# Designing a minibinder against an Aeromonas DUF2384 protein

A tryptophan in a surface loop is the landmark of this site on a DUF2384 domain-containing protein from Aeromonas, the target of a 65-residue helical minibinder. All structures and binding effects here come from a prediction model, so they are plausible estimates and none is a measurement.

Target sequence: MPCDPLGAHQWIVAGVAPDIVYRLAELMKTDVGTVCQWADIGQSTLARKLRIAAPLSISQGARVYGVAQALDAALVFHRNDTVKTLSWLNRTAWGLGGVAPAKLLATPMGVQAVVDLVGRIRHGVCL

Starting binder: MSPLDKDMLVFAAESGRAARAVEILRAKGFSSSEIARFARENLSAEEAREVRRALRELEDDSDHD

This is the structural model for those sequences.
Amino acid sequence: MPCDPLGAHQWIVAGVAPDIVYRLAELMKTDVGTVCQWADIGQSTLARKLRIAAPLSISQGARVYGVAQALDAALVFHRNDTVKTLSWLNRTAWGLGGVAPAKLLATPMGVQAVVDLVGRIRHGVCL
Amino acid sequence: MSPLDKDMLVFAAESGRAARAVEILRAKGFSSSEIARFARENLSAEEAREVRRALRELEDDSDHD
Repeated sequence: MPCDPLGAHQWIVAGVAPDIVYRLAELMKTDVGTVCQWADIGQSTLARKLRIAAPLSISQGARVYGVAQALDAALVFHRNDTVKTLSWLNRTAWGLGGVAPAKLLATPMGVQAVVDLVGRIRHGVCL
Repeated sequence: MSPLDKDMLVFAAESGRAARAVEILRAKGFSSSEIARFARENLSAEEAREVRRALRELEDDSDHD
């Protein structure tokens, strides 16, 4: 999965394979339903696209990309401890206006807010 | 304590970095009692214990110097 904006754009418009949602669930040691909630993708829609080997829509692929960005930042933040990462994602944050990071992952602006918060905290504590 | 200060302390307590966060907050002028109260009220019991331990260690290091 590309990290640069142009590579990410190309990867999304080429059609994201729906199995990425399952791989993200495995990465986080959580269920597919949770990843679907983060990305605002219906589980029945995902299952159908997997069965017929159809790609995610551009909008669905973009949301999954944003989820992956936020998960990567949060995992690095917690030294790849999935239990602590999931706990943090579900805890309300004062820097997010009292909203849990997991509730912000279906929009690029929400993803940016989560990644920015992680970056600011890391700068102060880890550096 | 600003929103960022609060989120920083939560992260630090969860990730074994409470000592660094406490140093930062004390350097900003927050008292040990303010930090301890926040932790007691807003963190899990385990996280709050990590913060209290960090506060004691910071004080002990100062007393030793």

Residues numbered 77 and above, including that tryptophan, Trp94, belong to the target; lower numbers belong to the binder. Each trial makes replacements in the best design so far, called the reference, and is compared with it.

## Helix 1 and its neighbors

What happens with Met8→Phe in helix 1 and Glu47→Gln in helix 4? The variant is predicted to bind worse. Met8 lies against the target's Ile121 and Val125, whereas the rigid phenylalanine meets Gly124 and Val125. Neutral Gln47 gives up the salt bridge to Arg91, and Phe11 leaves Cys126. Either replacement could be responsible.

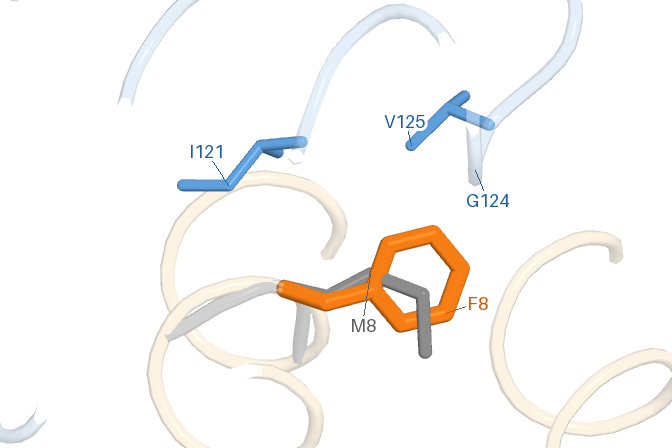
Met8→Phe near Ile121, Gly124 and Val125, with the old side chain gray, the new one orange and target residues blue. Only one of the repeated predictions is pictured each time, with dashes for its possible hydrogen bonds; the discussion ignores those that don't recur across predictions.

How do Asp7→Asn and Glu14→Asp, both in helix 1, fare? They bring a large predicted loss. Asp7 nestles among Ala93, Trp94 and Leu117 and hydrogen-bonds to the backbone of Trp94 and Gly95. Glu14 reaches His78 and forms a salt bridge with Arg91. The variant has no reliable pose, but removing one charge and shortening the reach of the other could disturb both sites.

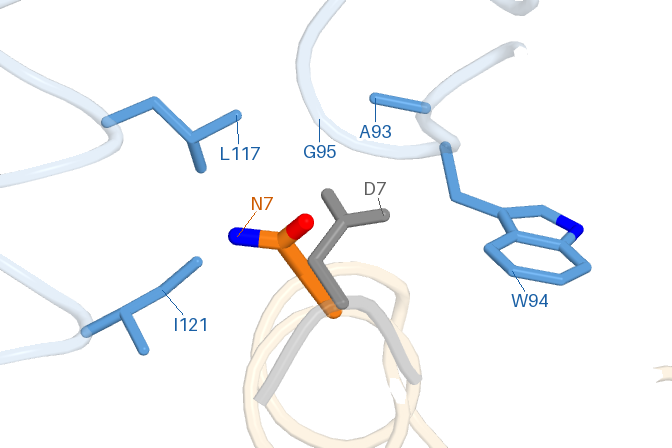
Asp7→Asn beside target residues Ala93, Trp94 and Gly95, laid onto the earlier design's pose.

What about Pro3→Met and Glu14→Gln on the same helix? Predicted binding is essentially unchanged. Methionine rests on Trp94 as proline does. Gln14 keeps the backbone hydrogen bond to Lys84 and trades His78 and Arg91 for a hydrogen bond to Ser87, suggesting that the charge here is dispensable. The starting design remains the reference.

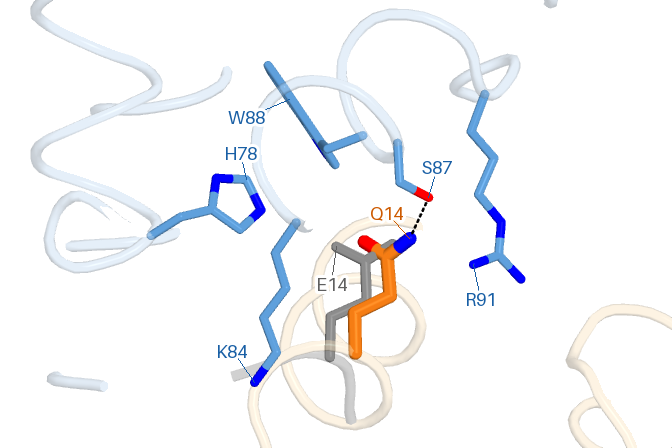
Glu14→Gln among target residues His78, Lys84, Ser87 and Arg91.

What follows from Pro3→Lys and Phe11→Pro, with Arg17→Ile in helix 2? These are predicted to diminish binding sharply, and the model cannot place the binder with confidence. In the reference, Phe11 covers a hydrophobic patch of Phe77, Ile121, Val125 and Cys126. Proline would remove that bulk and interrupt the helix's backbone hydrogen bonds, making it a likely culprit, though it is not isolated.

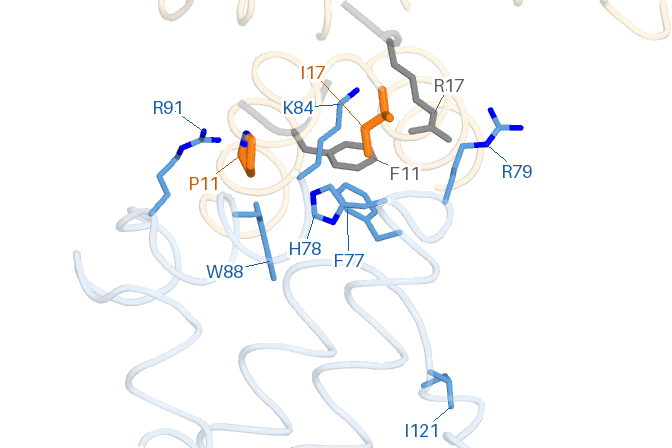
Phe11→Pro and Arg17→Ile near target residues Phe77, Arg79, Trp88 and Ile121.

## Helix 2 and the target's loops

What if Arg17→Ile comes instead with Lys6→Tyr in helix 1? This pair is predicted to bind worse. Tyr6 still leans on Trp94. Ile17 removes a positive charge near Arg79, but it also loses arginine's packing against Val125 and Cys126. The long side chain may be worth more than the repulsion costs.

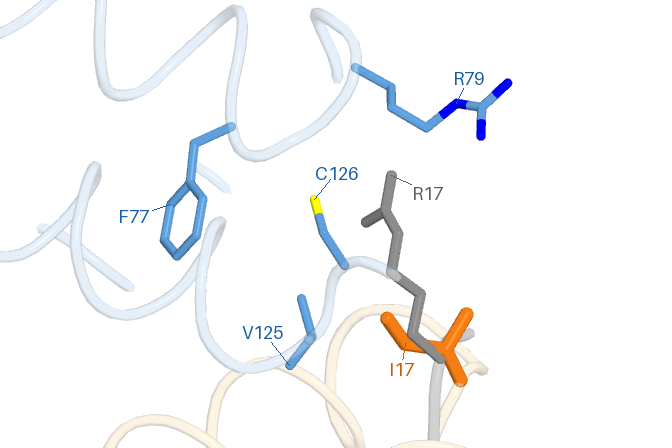
Arg17→Ile with target residues Phe77, Arg79, Val125 and Cys126.

How does the binder respond to Lys6→Pro and, in helix 2, Ile24→Met? The predicted loss is large, and no dependable pose emerges. Ile24 only grazes Gly124 and Val125, while Lys6 lies on Trp94. A proline at position 6 could distort helix 1 just ahead of Asp7.

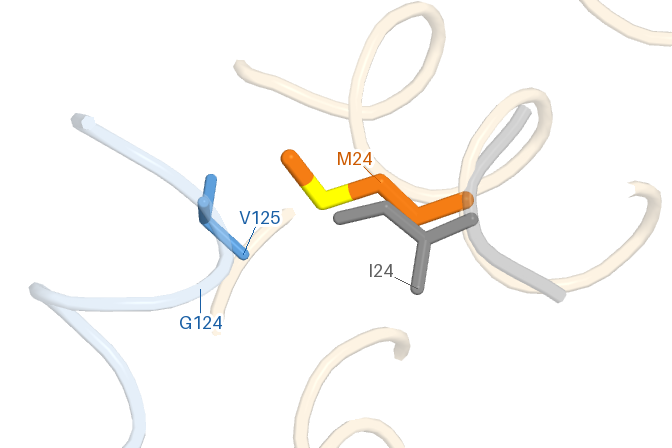
Ile24→Met near target residues Gly124 and Val125, laid onto the earlier design's pose.

What comes of Asp7→Ser and Glu14→Asp, plus Asn42→Asp in helix 3? The variant is predicted to bind far worse, with its placement uncertain. Serine may be too short to reproduce Asp7's bonds to the target backbone, and Asp42 puts a charge where asparagine touches Trp94. As in the second trial, positions 7 and 14 change together, so their effects cannot be separated.

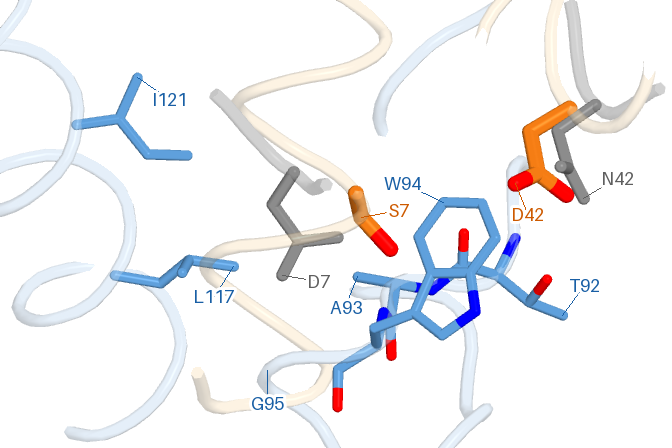
Asp7→Ser and Asn42→Asp around the target's Thr92 to Gly95, laid onto the earlier design's pose.

## Around Arg91

What do Glu14→Gly and the loop replacement Ser44→Thr do? They are predicted to boost binding, and both enter the reference. Gly14 loses the side-chain bonds to His78 and Arg91 but keeps the backbone bond to Lys84. Thr44, like serine, hardly reaches Arg91. Leu4 gains packing on Ile121 and Ile24 on Val125, while Phe11 leaves Val125 and Cys126, and Arg17 leaves Val125. Removing a side chain may let the binder settle differently, though glycine cannot be given sole credit.

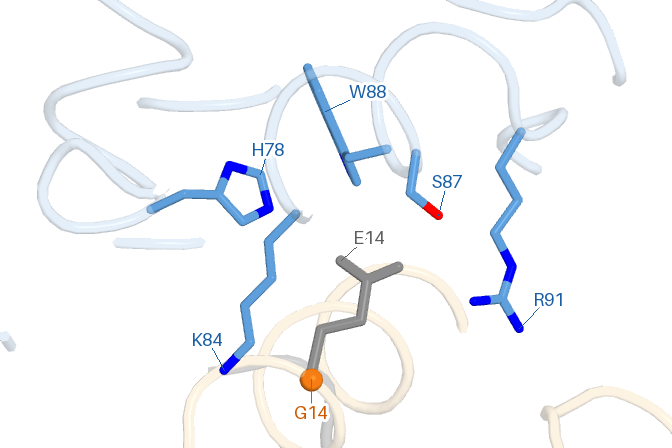
Glu14→Gly near target residues His78, Lys84, Trp88 and Arg91.

What is the effect of Arg20→Trp in helix 2 with Glu47→Asp? It is a large predicted loss. Arg20 brushes Val125 and Cys126, and tryptophan merely brushes Phe77 and Ile121 instead, so its bulk buys little packing. Asp47 keeps the charge but loses the Arg91 salt bridge, presumably because it is shorter. Ser15 gains contact with Phe77 as Leu4 loses Ile121.

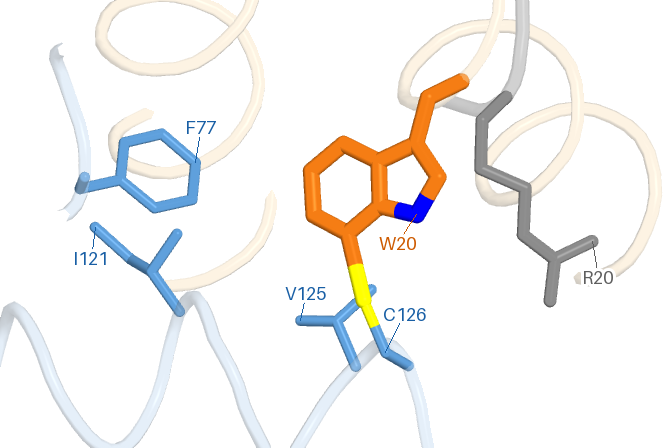
Arg20→Trp with target residues Phe77, Ile121, Val125 and Cys126.

## Around Trp94

How do the adjacent replacements Lys6→Phe and Asp7→Ile perform? They are predicted to diminish binding severely, leaving no trustworthy pose. Phenylalanine could plausibly take over lysine's contact with Trp94. Isoleucine might suit nearby Leu117 and Ile121, but its side chain cannot hydrogen-bond to the loop backbone as Asp7 does.

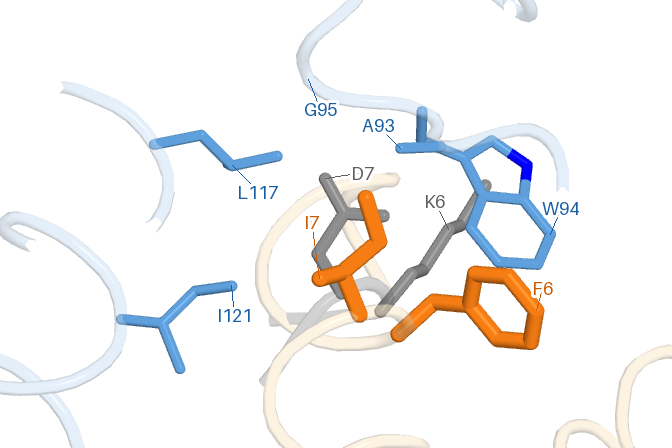
Asp7→Ile and Lys6→Phe near target residues Trp94, Gly95 and Leu117, laid onto the earlier design's pose.

What about Val10→His in helix 1 and Phe38→Val in helix 3? This design is predicted to bind much worse. His10 retains valine's packing on Arg91 and Trp94 and adds a hydrogen bond to Arg91, but the small Val38 loses Trp94. Along the target's Val125, Arg17 and Arg20 gain contact and Ile24 loses it. Losing an aromatic partner for Trp94 may outweigh the added bond.

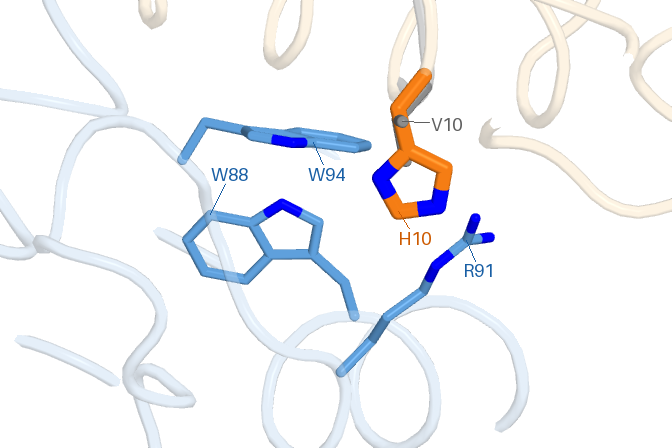
Val10→His beside target residues Trp88, Arg91 and Trp94.

Where do Asp7→Glu and the loop replacement Leu43→Phe lead? They lead to a large predicted loss. Glu7 keeps aspartate's packing partners and backbone bonds, and Phe43 meets Trp94 where leucine only skims Arg91. Val10 loses Arg91, while Arg20 gains Val125. These contacts do not readily explain so large a drop.

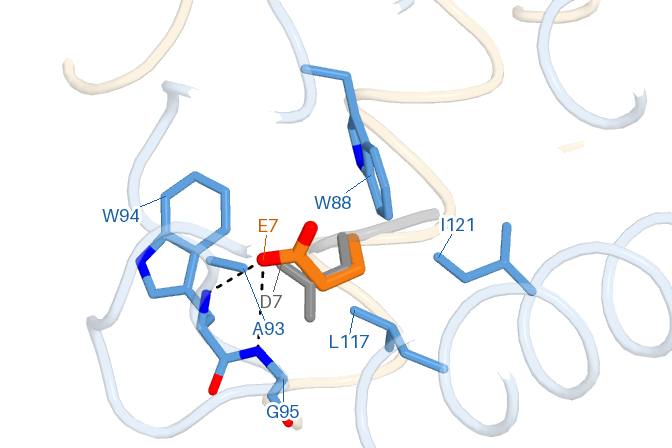
Asp7→Glu with target residues Ala93, Trp94, Gly95, Leu117 and Ile121.

What happens with Lys6→Leu, Phe11→Met and, in helix 4, Leu58→Tyr? The trio is predicted to bind better and is carried forward. Leu6 keeps the Trp94 contact with a wholly nonpolar side chain. Met11 retains Phe77 and Ile121 and reaches Trp88 in place of Leu127, perhaps because a flexible chain fits this patch better than a ring. Arg17 and Arg20 both gain packing on Val125. Position 58 has no lasting target contact before or after, and individual contributions remain unresolved.

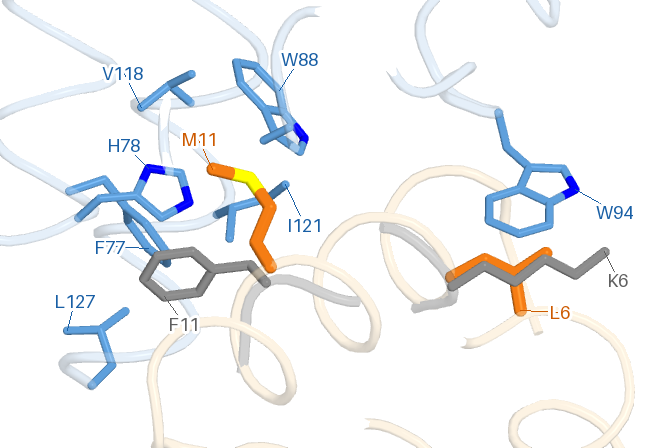
Phe11→Met and Lys6→Leu among target residues Phe77, Trp88, Trp94 and Ile121.

How do Leu6→Met and Asp7→Tyr compare with this reference? They are predicted to bind far worse, and the pose is uncertain. Methionine is a modest change from the leucine resting on Trp94. Tyrosine is the stronger suspect, since it puts a large ring where a small carboxylate bonds to the backbone of Trp94 and Gly95.

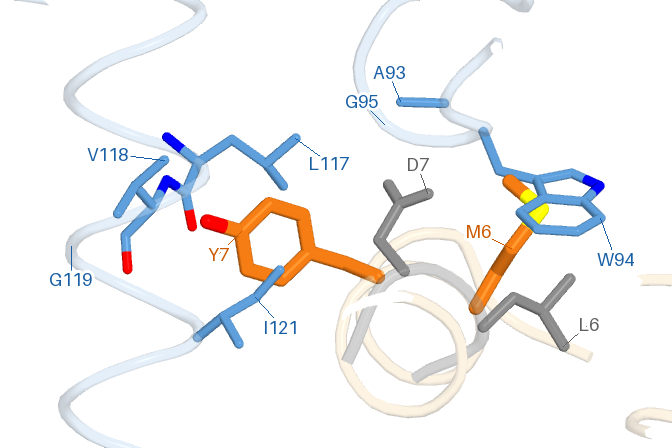
Asp7→Tyr and Leu6→Met near target residues Trp94, Gly95 and Leu117, laid onto the earlier design's pose.

## The Phe77 patch and the binder's periphery

What results from Met11→Gly, Gly14→Asp and Arg17→Ser? The predicted loss is severe, with no convincing placement. Gly11 would vacate the patch of Phe77, Trp88 and Ile121, and Ser17 probably cannot reach Val125. Asp14 also restores a side chain where the backbone approaches Lys84. Any of these could contribute.

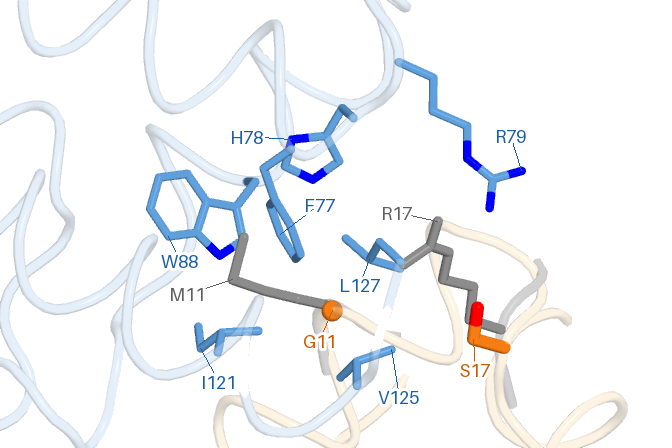
Met11→Gly and Arg17→Ser near target residues Phe77, Arg79, Trp88 and Val125.

What if Met11→Phe is combined with Arg20→Trp and Leu43→Ala? Together they are predicted to diminish binding greatly, and the binder's position is unclear. Phenylalanine fits the hydrophobic patch in earlier references, and Leu43 has little contact with Arg91 to lose. Suspicion therefore falls on Trp20, which replaces an arginine resting on Val125 and also features in an earlier large loss.

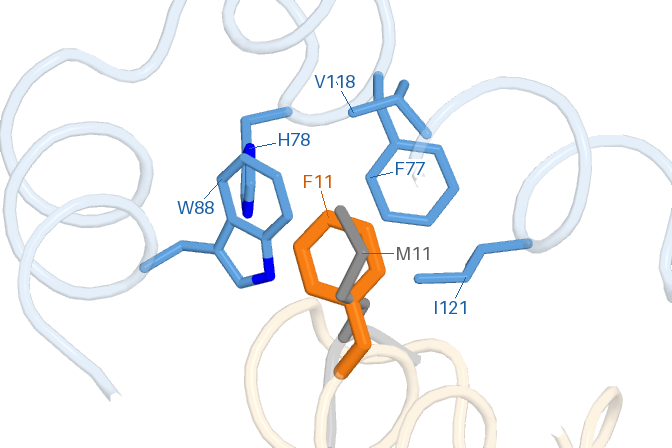
Met11→Phe among target residues Phe77, Trp88, Val118 and Ile121.

What do Phe30→Ile in a loop and Ser33→Arg in helix 3 achieve? They give a predicted gain and join the reference. Neither position holds a steady contact with the target, before or after, although Ser15 gains a backbone hydrogen bond to Arg79. An indirect effect on the binder's fold is possible, but the contacts leave the cause open.

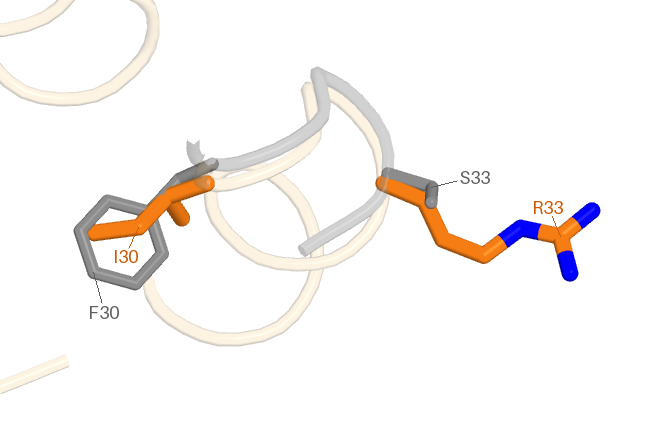
Phe30→Ile and Ser33→Arg, with no target residue close enough to be drawn.

How do Met11→His, Arg20→Gln and Phe38→Tyr fare? They are predicted to bind much worse, without a reliable pose. Histidine brings polarity to methionine's hydrophobic patch. Glutamine may be too short to keep Arg20's packing on Val125 and its hydrogen bond to the Gly124 backbone, and Tyr38 adds a hydroxyl near Trp94. No single cause is isolated.

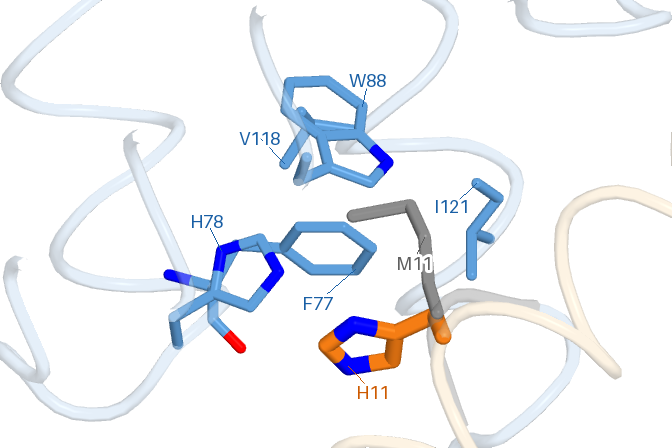
Met11→His among target residues Phe77, His78, Trp88 and Ile121.

## The interface as a whole

The best design carries Lys6→Leu, Phe11→Met, Glu14→Gly, Phe30→Ile, Ser33→Arg, Ser44→Thr and Leu58→Tyr. It is predicted to bind far better than the start, with a confidently modelled interface.

Final binder: MSPLDLDMLVMAAGSGRAARAVEILRAKGISSREIARFARENLTAEEAREVRRALREYEDDSDHD

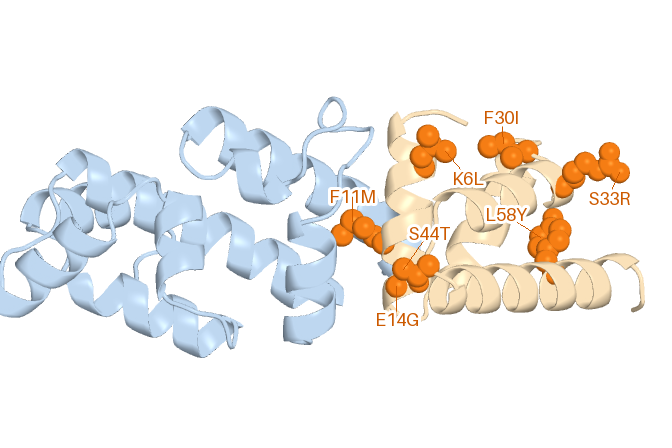
The final complex, with the target pale blue, the binder pale orange and side chains that differ from the start as orange spheres.

The predictions favor a binder that surrounds the target's Trp94 with Pro3, Leu6, Phe38 and Asn42, while Asp7 bonds to the loop backbone. Every replacement of Asp7 accompanies a large predicted loss, though always alongside other changes. Nonpolar Leu4, Met8 and Met11 cover Ile121 and its surroundings, with Met11 extending to Phe77 and Trp88.

At position 14, the favored design has glycine, which bonds to Lys84 through its backbone alone. The long Arg17 and Arg20 side chains pack on Val125 and bond to the target backbone, and Glu46 and Glu47 form salt bridges with Lys84 and Arg91.

As far as these combined replacements can show, the predictions disfavor proline within helix 1 at positions 6 or 11, glycine or histidine at 11, aspartate at 14, shorter side chains at 17, tryptophan at 20, a small residue at 38, and anything at 47 that gives up the salt bridge to Arg91.